# Minibinder variants against a Eubacteriales phosphoesterase

The target is a phosphoesterase from Eubacteriales.

Target sequence: MRILIVSDSHGRIAPALRKARELGELSLLLHLGDHGEDGKQMAQALKIPCRCIQGNCDLGSGLPEEMRLPLPGNGWLMACHGHRYGVKYTLDRLFYRAMEQDVKVALFGHTHRRYLQWEGGILLLNPGSCAQPADGACSMALLDVDRDHFEARHIFLEEIPGGE

Starting binder sequence: QDFENATVRVEPVRDRRGRPRLRIILRGPNGREISATVLPELGVRLVRRFRRDAAALRRSPGRLSPAERRRARRALRLLFRFLEFLSRRQRQ

This is the structural model for those sequences.
């Protein structure tokens, strides 16, 4: 199972979509918010299912604020935008929530910065922003899941952020 | 690990920049202490949950179902694991 993870796209998906077509077969697109409609457009073009999360810019969208998805091999992931957990200041609240939910992976966005670390047996992952990075590079992420194995990595996009 | 006799204390503290924080100190049944510093809003919620679940475990065994006791123990164990994690990060 191969999950494409996108966040904070803010209406600009062409580079991400172009790069996604170069990847192997994708099973699912998760859009972590701040223009969730972009995730639907990408998934439609890629002909894969989409799950989209409400970001702080998606008020009134009807999108869920958080979701928990099963993984192969009896694991779970949670996905949120992260603004309600104050992820710009600390990951402590998100981490506690992830432990409450008994998940193996916690996905968040909002900061426009890549993050990929194991914390107390939970993988915390932020794909960064595919449009407006705060860490110098447009990006998204891949999560490859097989039974008892999962691997995550960032995918960097061709555009130069901030002044192009 | 048995948390029926575990206790929690809180201390208001300030970080290096003078901002308010809450230090949570958990003492296990073997007298081992673990502590970590968190934002006050999170700390208040964690302490409230701890005291609720600890009080539930101190009731007579007949007052709780086995499932209710397991749930309370799991919640207390979660807090202990969380403070252990934070304690390690804060020492680094």
């Amino acid at each position: 199972m191969r999950i494409l993870i996108v966040s904070d796209s803010h209406g600009r998906i062409a580079p991400a979509l172009r790069k996604a077509r170069e990847l192997g077969e994708l099973s699912l697109l998760l859009h972590l918010g701040d223009h969730g409609e972009d995730g639907k457009q990408m998934a439609q073009a890629l002909k894969i299912p989409c799950r989209c999360i409400q970001g702080n810019c998606d008020l009134g969208s009807g999108l869920p604020e958080e979701m928990r998805l099963p993984l192969p091999g009896n694991g779970w992931l949670m996905a949120c935008h992260g603004h309600r957990y104050g992820v710009k200041y600390t990951l402590d609240r998100l981490f506690y929530r992830a432990m409450e939910q008994d998940v193996k992976v916690a996905l968040f966005g909002h900061t426009h910065r890549r993050y990929l670390q194991w914390e107390g047996g939970i993988l915390l992952l932020n794909p960064g922003s595919c449009a407006q990075p705060a860490d110098g590079a447009c990006s998204m992420a891949l999560l490859d899941v097989d039974r008892d194995h999962f691997e995550a990595r960032h995918i960097f996009l061709e555009e130069i952020p901030g002044g192009e | 690990q048995d948390f029926e006799n575990a206790t929690v204390r809180v201390e208001p503290v300030r970080d290096r920049r003078g901002r308010p924080r809450l230090r949570i100190i958990l003492r296990g049944p073997n007298g081992r202490e673990i502590s970590a510093t968190v934002l006050p809003e999170l700390g208040v919620r964690l302490v409230r949950r701890f005291r609720r679940d600890a009080a539930a475990l101190r009731r007579s065994p007949g007052r709780l179902s086995p499932a209710e006791r397991r749930r309370a123990r799991r919640a207390l164990r979660l807090l202990f694991r969380f403070l252990e994690f934070l304690s390690r990060r804060q020492r680094q």

All structures and binding outcomes here are computed predictions, not measurements.

## 1. F82H

Q: The starting binder is the first template, the running best against which a variant is compared. What does F82H do in its second helix?

A: The change is predicted to be deleterious. F82 rests against target D92, F95, Y96 and M99, a largely greasy helical surface. Histidine is smaller and more polar, probably a poorer match, and the variant cannot be placed reliably on the target.

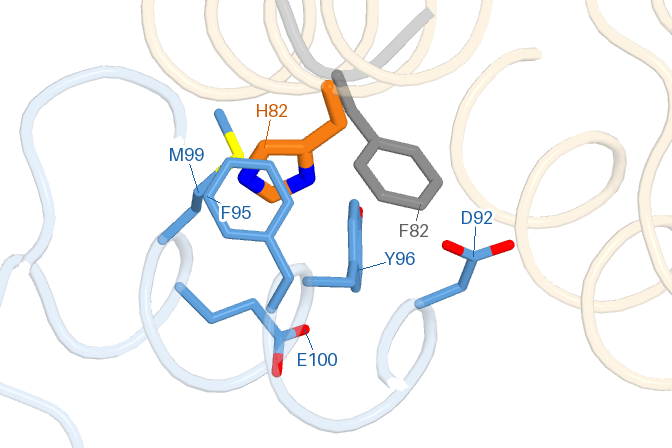
F82H overlaid on the template's pose near D92, F95, Y96, M99 and E100, with the old side chain gray, the new orange and target residues blue. These views use one predicted model apiece and draw its polar contacts as dashes; only those that persist from model to model count as bonds in the text.

## 2. F82M/R89H

Q: How does F82M/R89H, also in the second helix, fare?

A: This pair is predicted to be deleterious, and its binding position is uncertain. Methionine stays hydrophobic but lacks F82's flat ring, while histidine shortens an arginine that only grazes target D92 and E119. Either could be responsible.

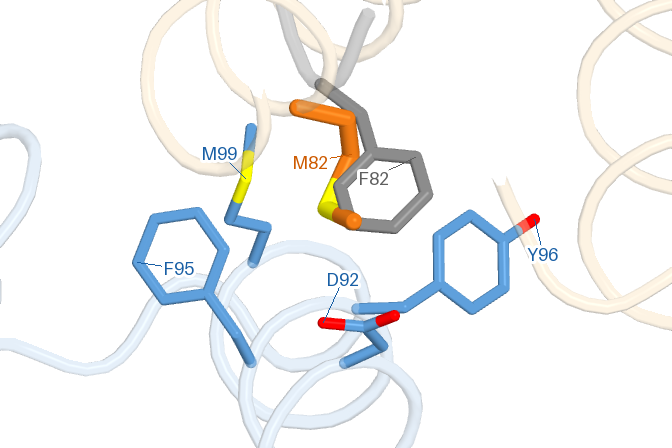
F82M beside target D92, F95, Y96 and M99.

## 3. T37V/R49Q

Q: What follows from T37V in the third strand and R49Q in the first helix?

A: The predicted effect is neutral. Neither threonine nor valine at 37 holds a lasting target contact. R49 hydrogen-bonds to target Y96 and forms a salt bridge with E100, whereas glutamine only brushes them, so these polar links seem dispensable here.

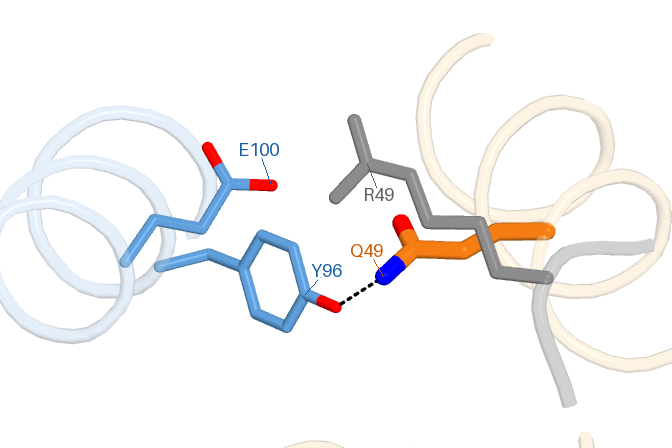
R49Q with target Y96 and E100.

## 4. L46F/F85K

Q: What about L46F/F85K, one change in each helix?

A: The variant is predicted to be deleterious, with no dependable binding arrangement. L46 leans on target Y96, and F85 on target F95 and E119. A ring at 46 may crowd Y96, or a charged lysine may suit F95 poorly despite the nearby glutamate.

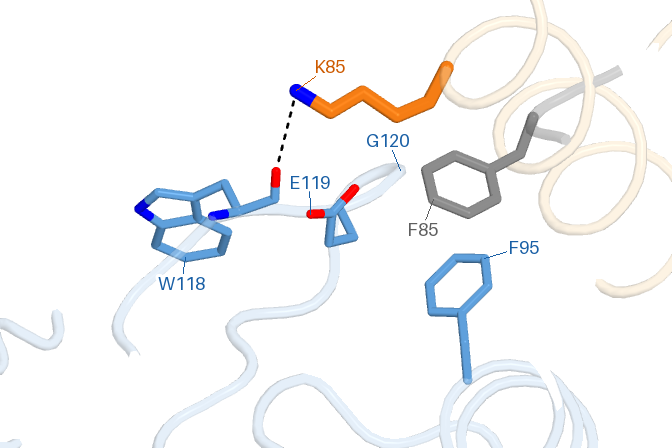
F85K near target F95, W118, E119 and G120.

## 5. F82I

Q: Can isoleucine stand in for the binder's phenylalanine in F82I?

A: The swap is predicted to be deleterious and leaves the binder's placement unresolved. Hydrophobicity alone appears insufficient: a short, branched side chain probably cannot cover target F95, Y96 and M99 as the ring does.

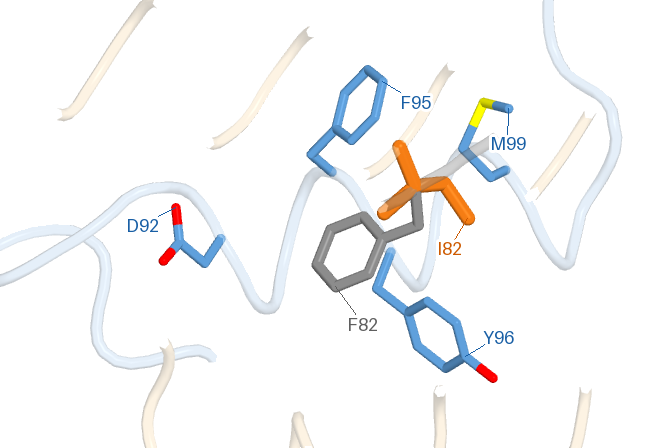
F82I alongside target D92, F95, Y96 and M99.

## 6. R89Q

Q: What happens with R89Q, near the end of the binder's second helix?

A: The prediction is deleterious, and no convincing complex emerges. R89 makes only glancing contact with target D92 and E119, but both are acidic, so its positive charge may matter more than that contact suggests.

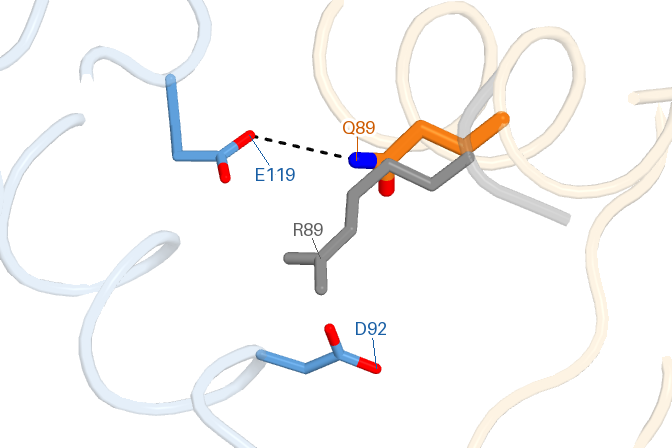
R89Q with target D92 and E119.

## 7. F82W/F85W

Q: How do the larger rings of F82W/F85W perform?

A: They are predicted to be deleterious, with the binding geometry left in doubt. Both template phenylalanines touch target F95. Tryptophans may be too bulky to share that surface, though the pair does not show which is at fault.

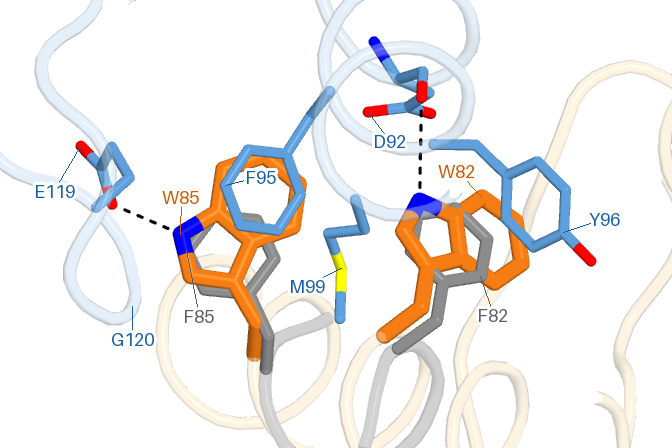
F82W/F85W near target D92, F95, Y96, M99, E119 and G120.

## 8. R45V/F85I

Q: What comes of R45V in the first helix together with F85I in the second?

A: The pair is predicted to be strongly beneficial and becomes the template. R45 sits close to target R93, and valine, which makes no persistent contact, plausibly relieves repulsion between those positive charges. I85 keeps the contacts with target F95 and E119 using less bulk, while binder R49 loses its hydrogen bond to target Y96. Neither change can be credited alone.

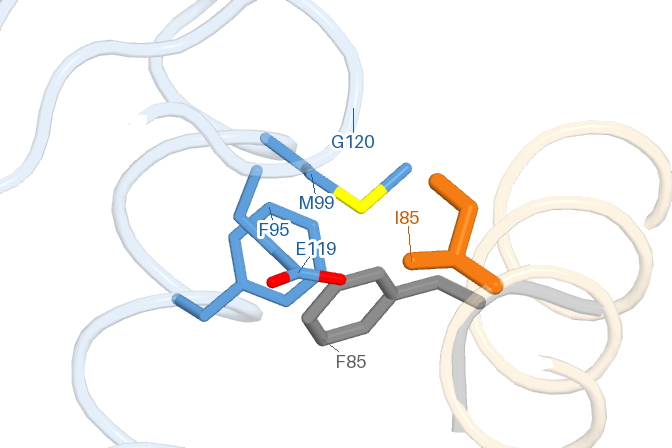
F85I beside target F95, M99, E119 and G120.

## 9. I85P/R89L

Q: How does the new template respond to I85P/R89L?

A: The result is predicted to be strongly deleterious, without a trustworthy binding position. Proline tends to disrupt a helix, and here it replaces a residue lying against target F95 and E119. Leucine also cannot make the salt bridge that R89 now forms with target D92.

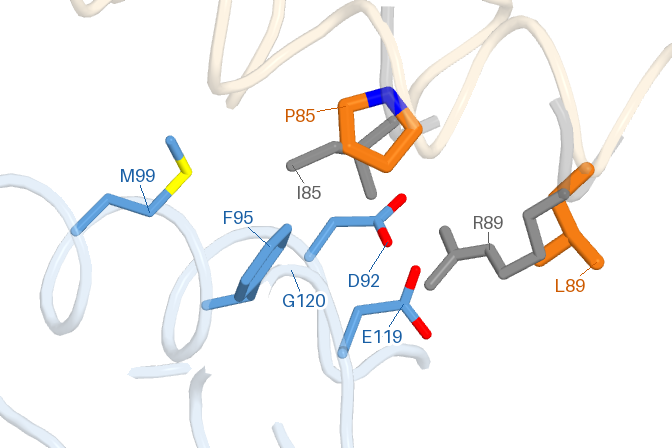
I85P/R89L overlaid on the template's pose near target D92, F95, M99, E119 and G120.

## 10. L39K/R81M

Q: What is the effect of L39K in a loop plus R81M in the second helix?

A: A large deleterious effect is predicted, and the variant's placement is unreliable. L39 nestles against target T90, and R81 lies along target M99. Lysine brings charge to a nonpolar contact, while methionine removes a charged tip; either might disturb the fit.

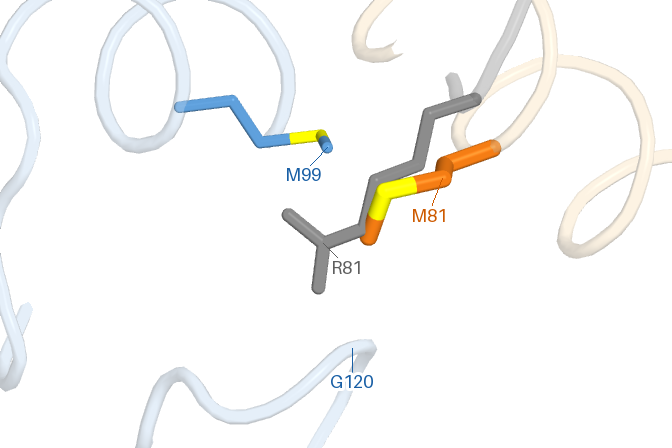
R81M near target M99 and G120.

## 11. L46A

Q: What does trimming the first helix with L46A do?

A: It is predicted to be deleterious. Alanine still touches target Y96, and binder L42 gains contact with that ring, but together they presumably replace the leucine's hydrophobic surface only in part.

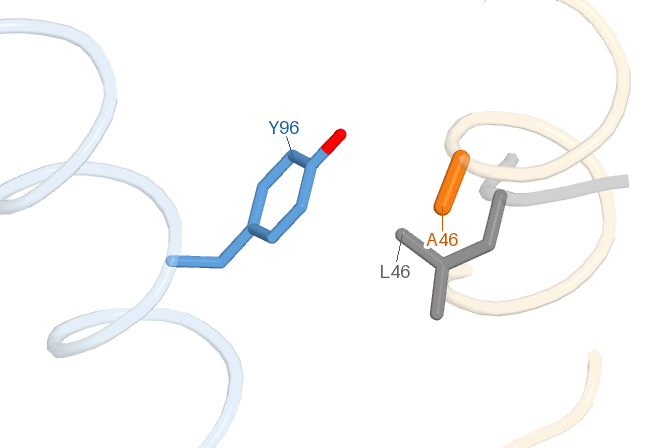
L46A next to target Y96.

## 12. L46Y/R49T

Q: And L46Y/R49T, in the same helix?

A: This combination is predicted to be strongly deleterious and yields no credible arrangement. Threonine gives up R49's salt bridge to target E100, and tyrosine may crowd target Y96. The earlier tolerance of R49Q points toward position 46, but that involved another template and replacement.

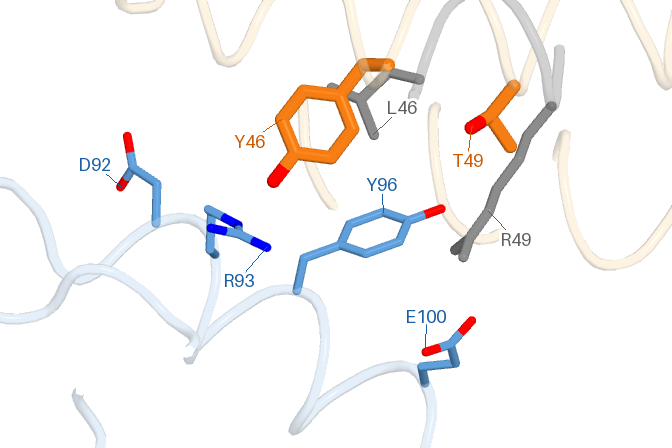
L46Y/R49T with target D92, R93, Y96 and E100.

## 13. L78V

Q: How does L78V, in the second helix, compare?

A: The change is predicted to be beneficial, and this variant becomes the template. L78 touches target Y96 and M99, whereas valine touches only M99. The shorter side chain may let the helix settle more comfortably, though the contacts do not explain the gain.

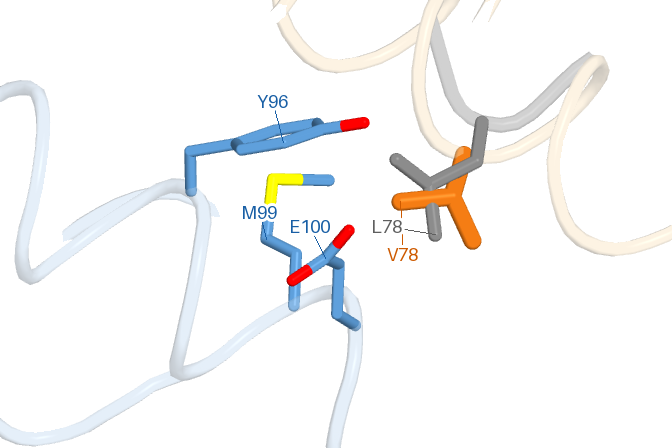
L78V beside target Y96, M99 and E100.

## 14. L22K

Q: What does L22K do in the binder's second strand?

A: The substitution is predicted to be deleterious. Neither residue engages the target consistently, so contacts offer no explanation. Lysine might unsettle the binder's own fold.

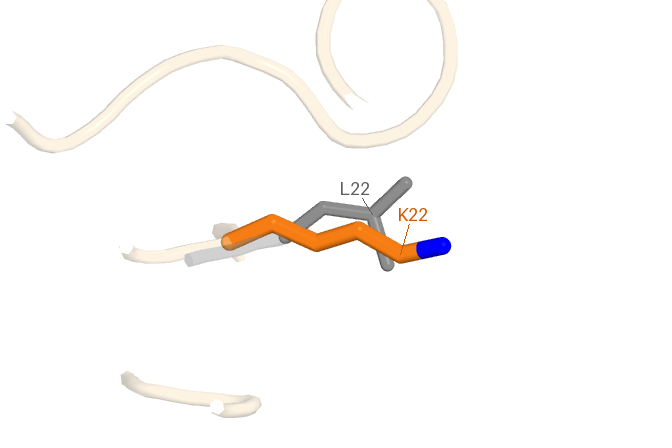
L22K, with no target residue close enough to draw.

## 15. L79A

Q: What results from L79A in the second helix?

A: It is predicted to be neutral, so the template stays. Alanine retains contact with target Y96. New contacts may offset the lost bulk: binder L42 meets target Y96, V78 reaches target E100, and R74 hydrogen-bonds to the backbone of target M99.

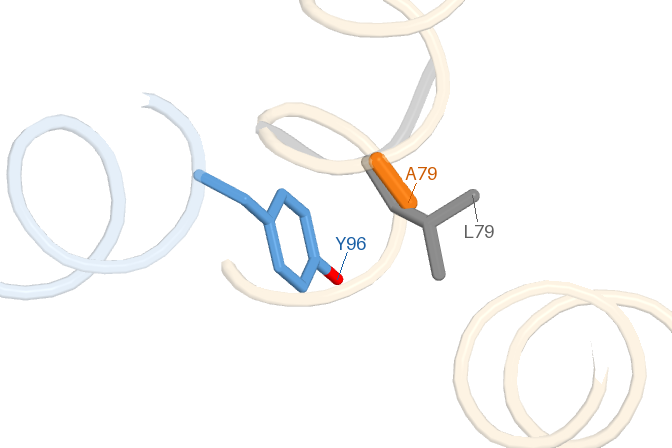
L79A next to target Y96.

## What the target wants

The best design overall carries R45V/L78V/F85I and is predicted to bind far better than the start.

Final sequence: QDFENATVRVEPVRDRRGRPRLRIILRGPNGREISATVLPELGVVLVRRFRRDAAALRRSPGRLSPAERRRARRALRVLFRFLEILSRRQRQ

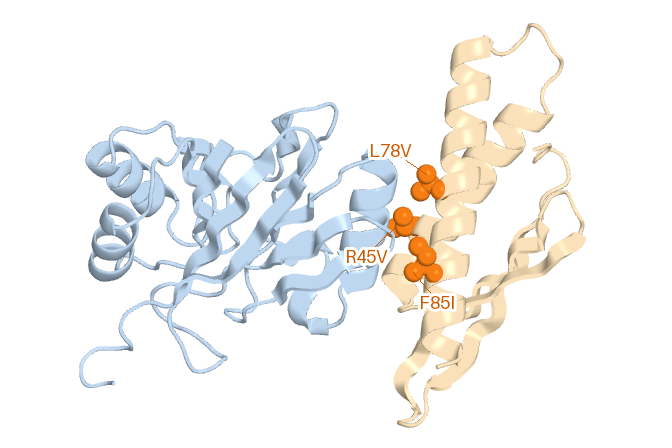
The final complex, with the target pale blue, the binder pale orange and side chains that differ from the start as orange spheres.

The predictions favor hydrophobic side chains of the right size over target F95, Y96 and M99. Binder F82 is central, and no replacement tried matches it. L46 covers target Y96, as does the more tolerant position 79. Compact V78 and I85 meet target M99 alongside R81, with I85 also touching F95. At the edges, binder L39 rests on target T90, L42 on D92 and R93, and L86 on D92.

Around this core, the models favor arginines facing acids. Binder R89 pairs with target D92 and E119, R74 with D102, and R49 with E100, although that last link appears less important.

The predictions argue against shrinking L46 to alanine, removing R89's charge or placing lysine at 22. Paired changes also suggest avoiding positive charge at binder position 45 near target R93, aromatic rings at 46, tryptophan at 82, and lysine, tryptophan or proline at 85.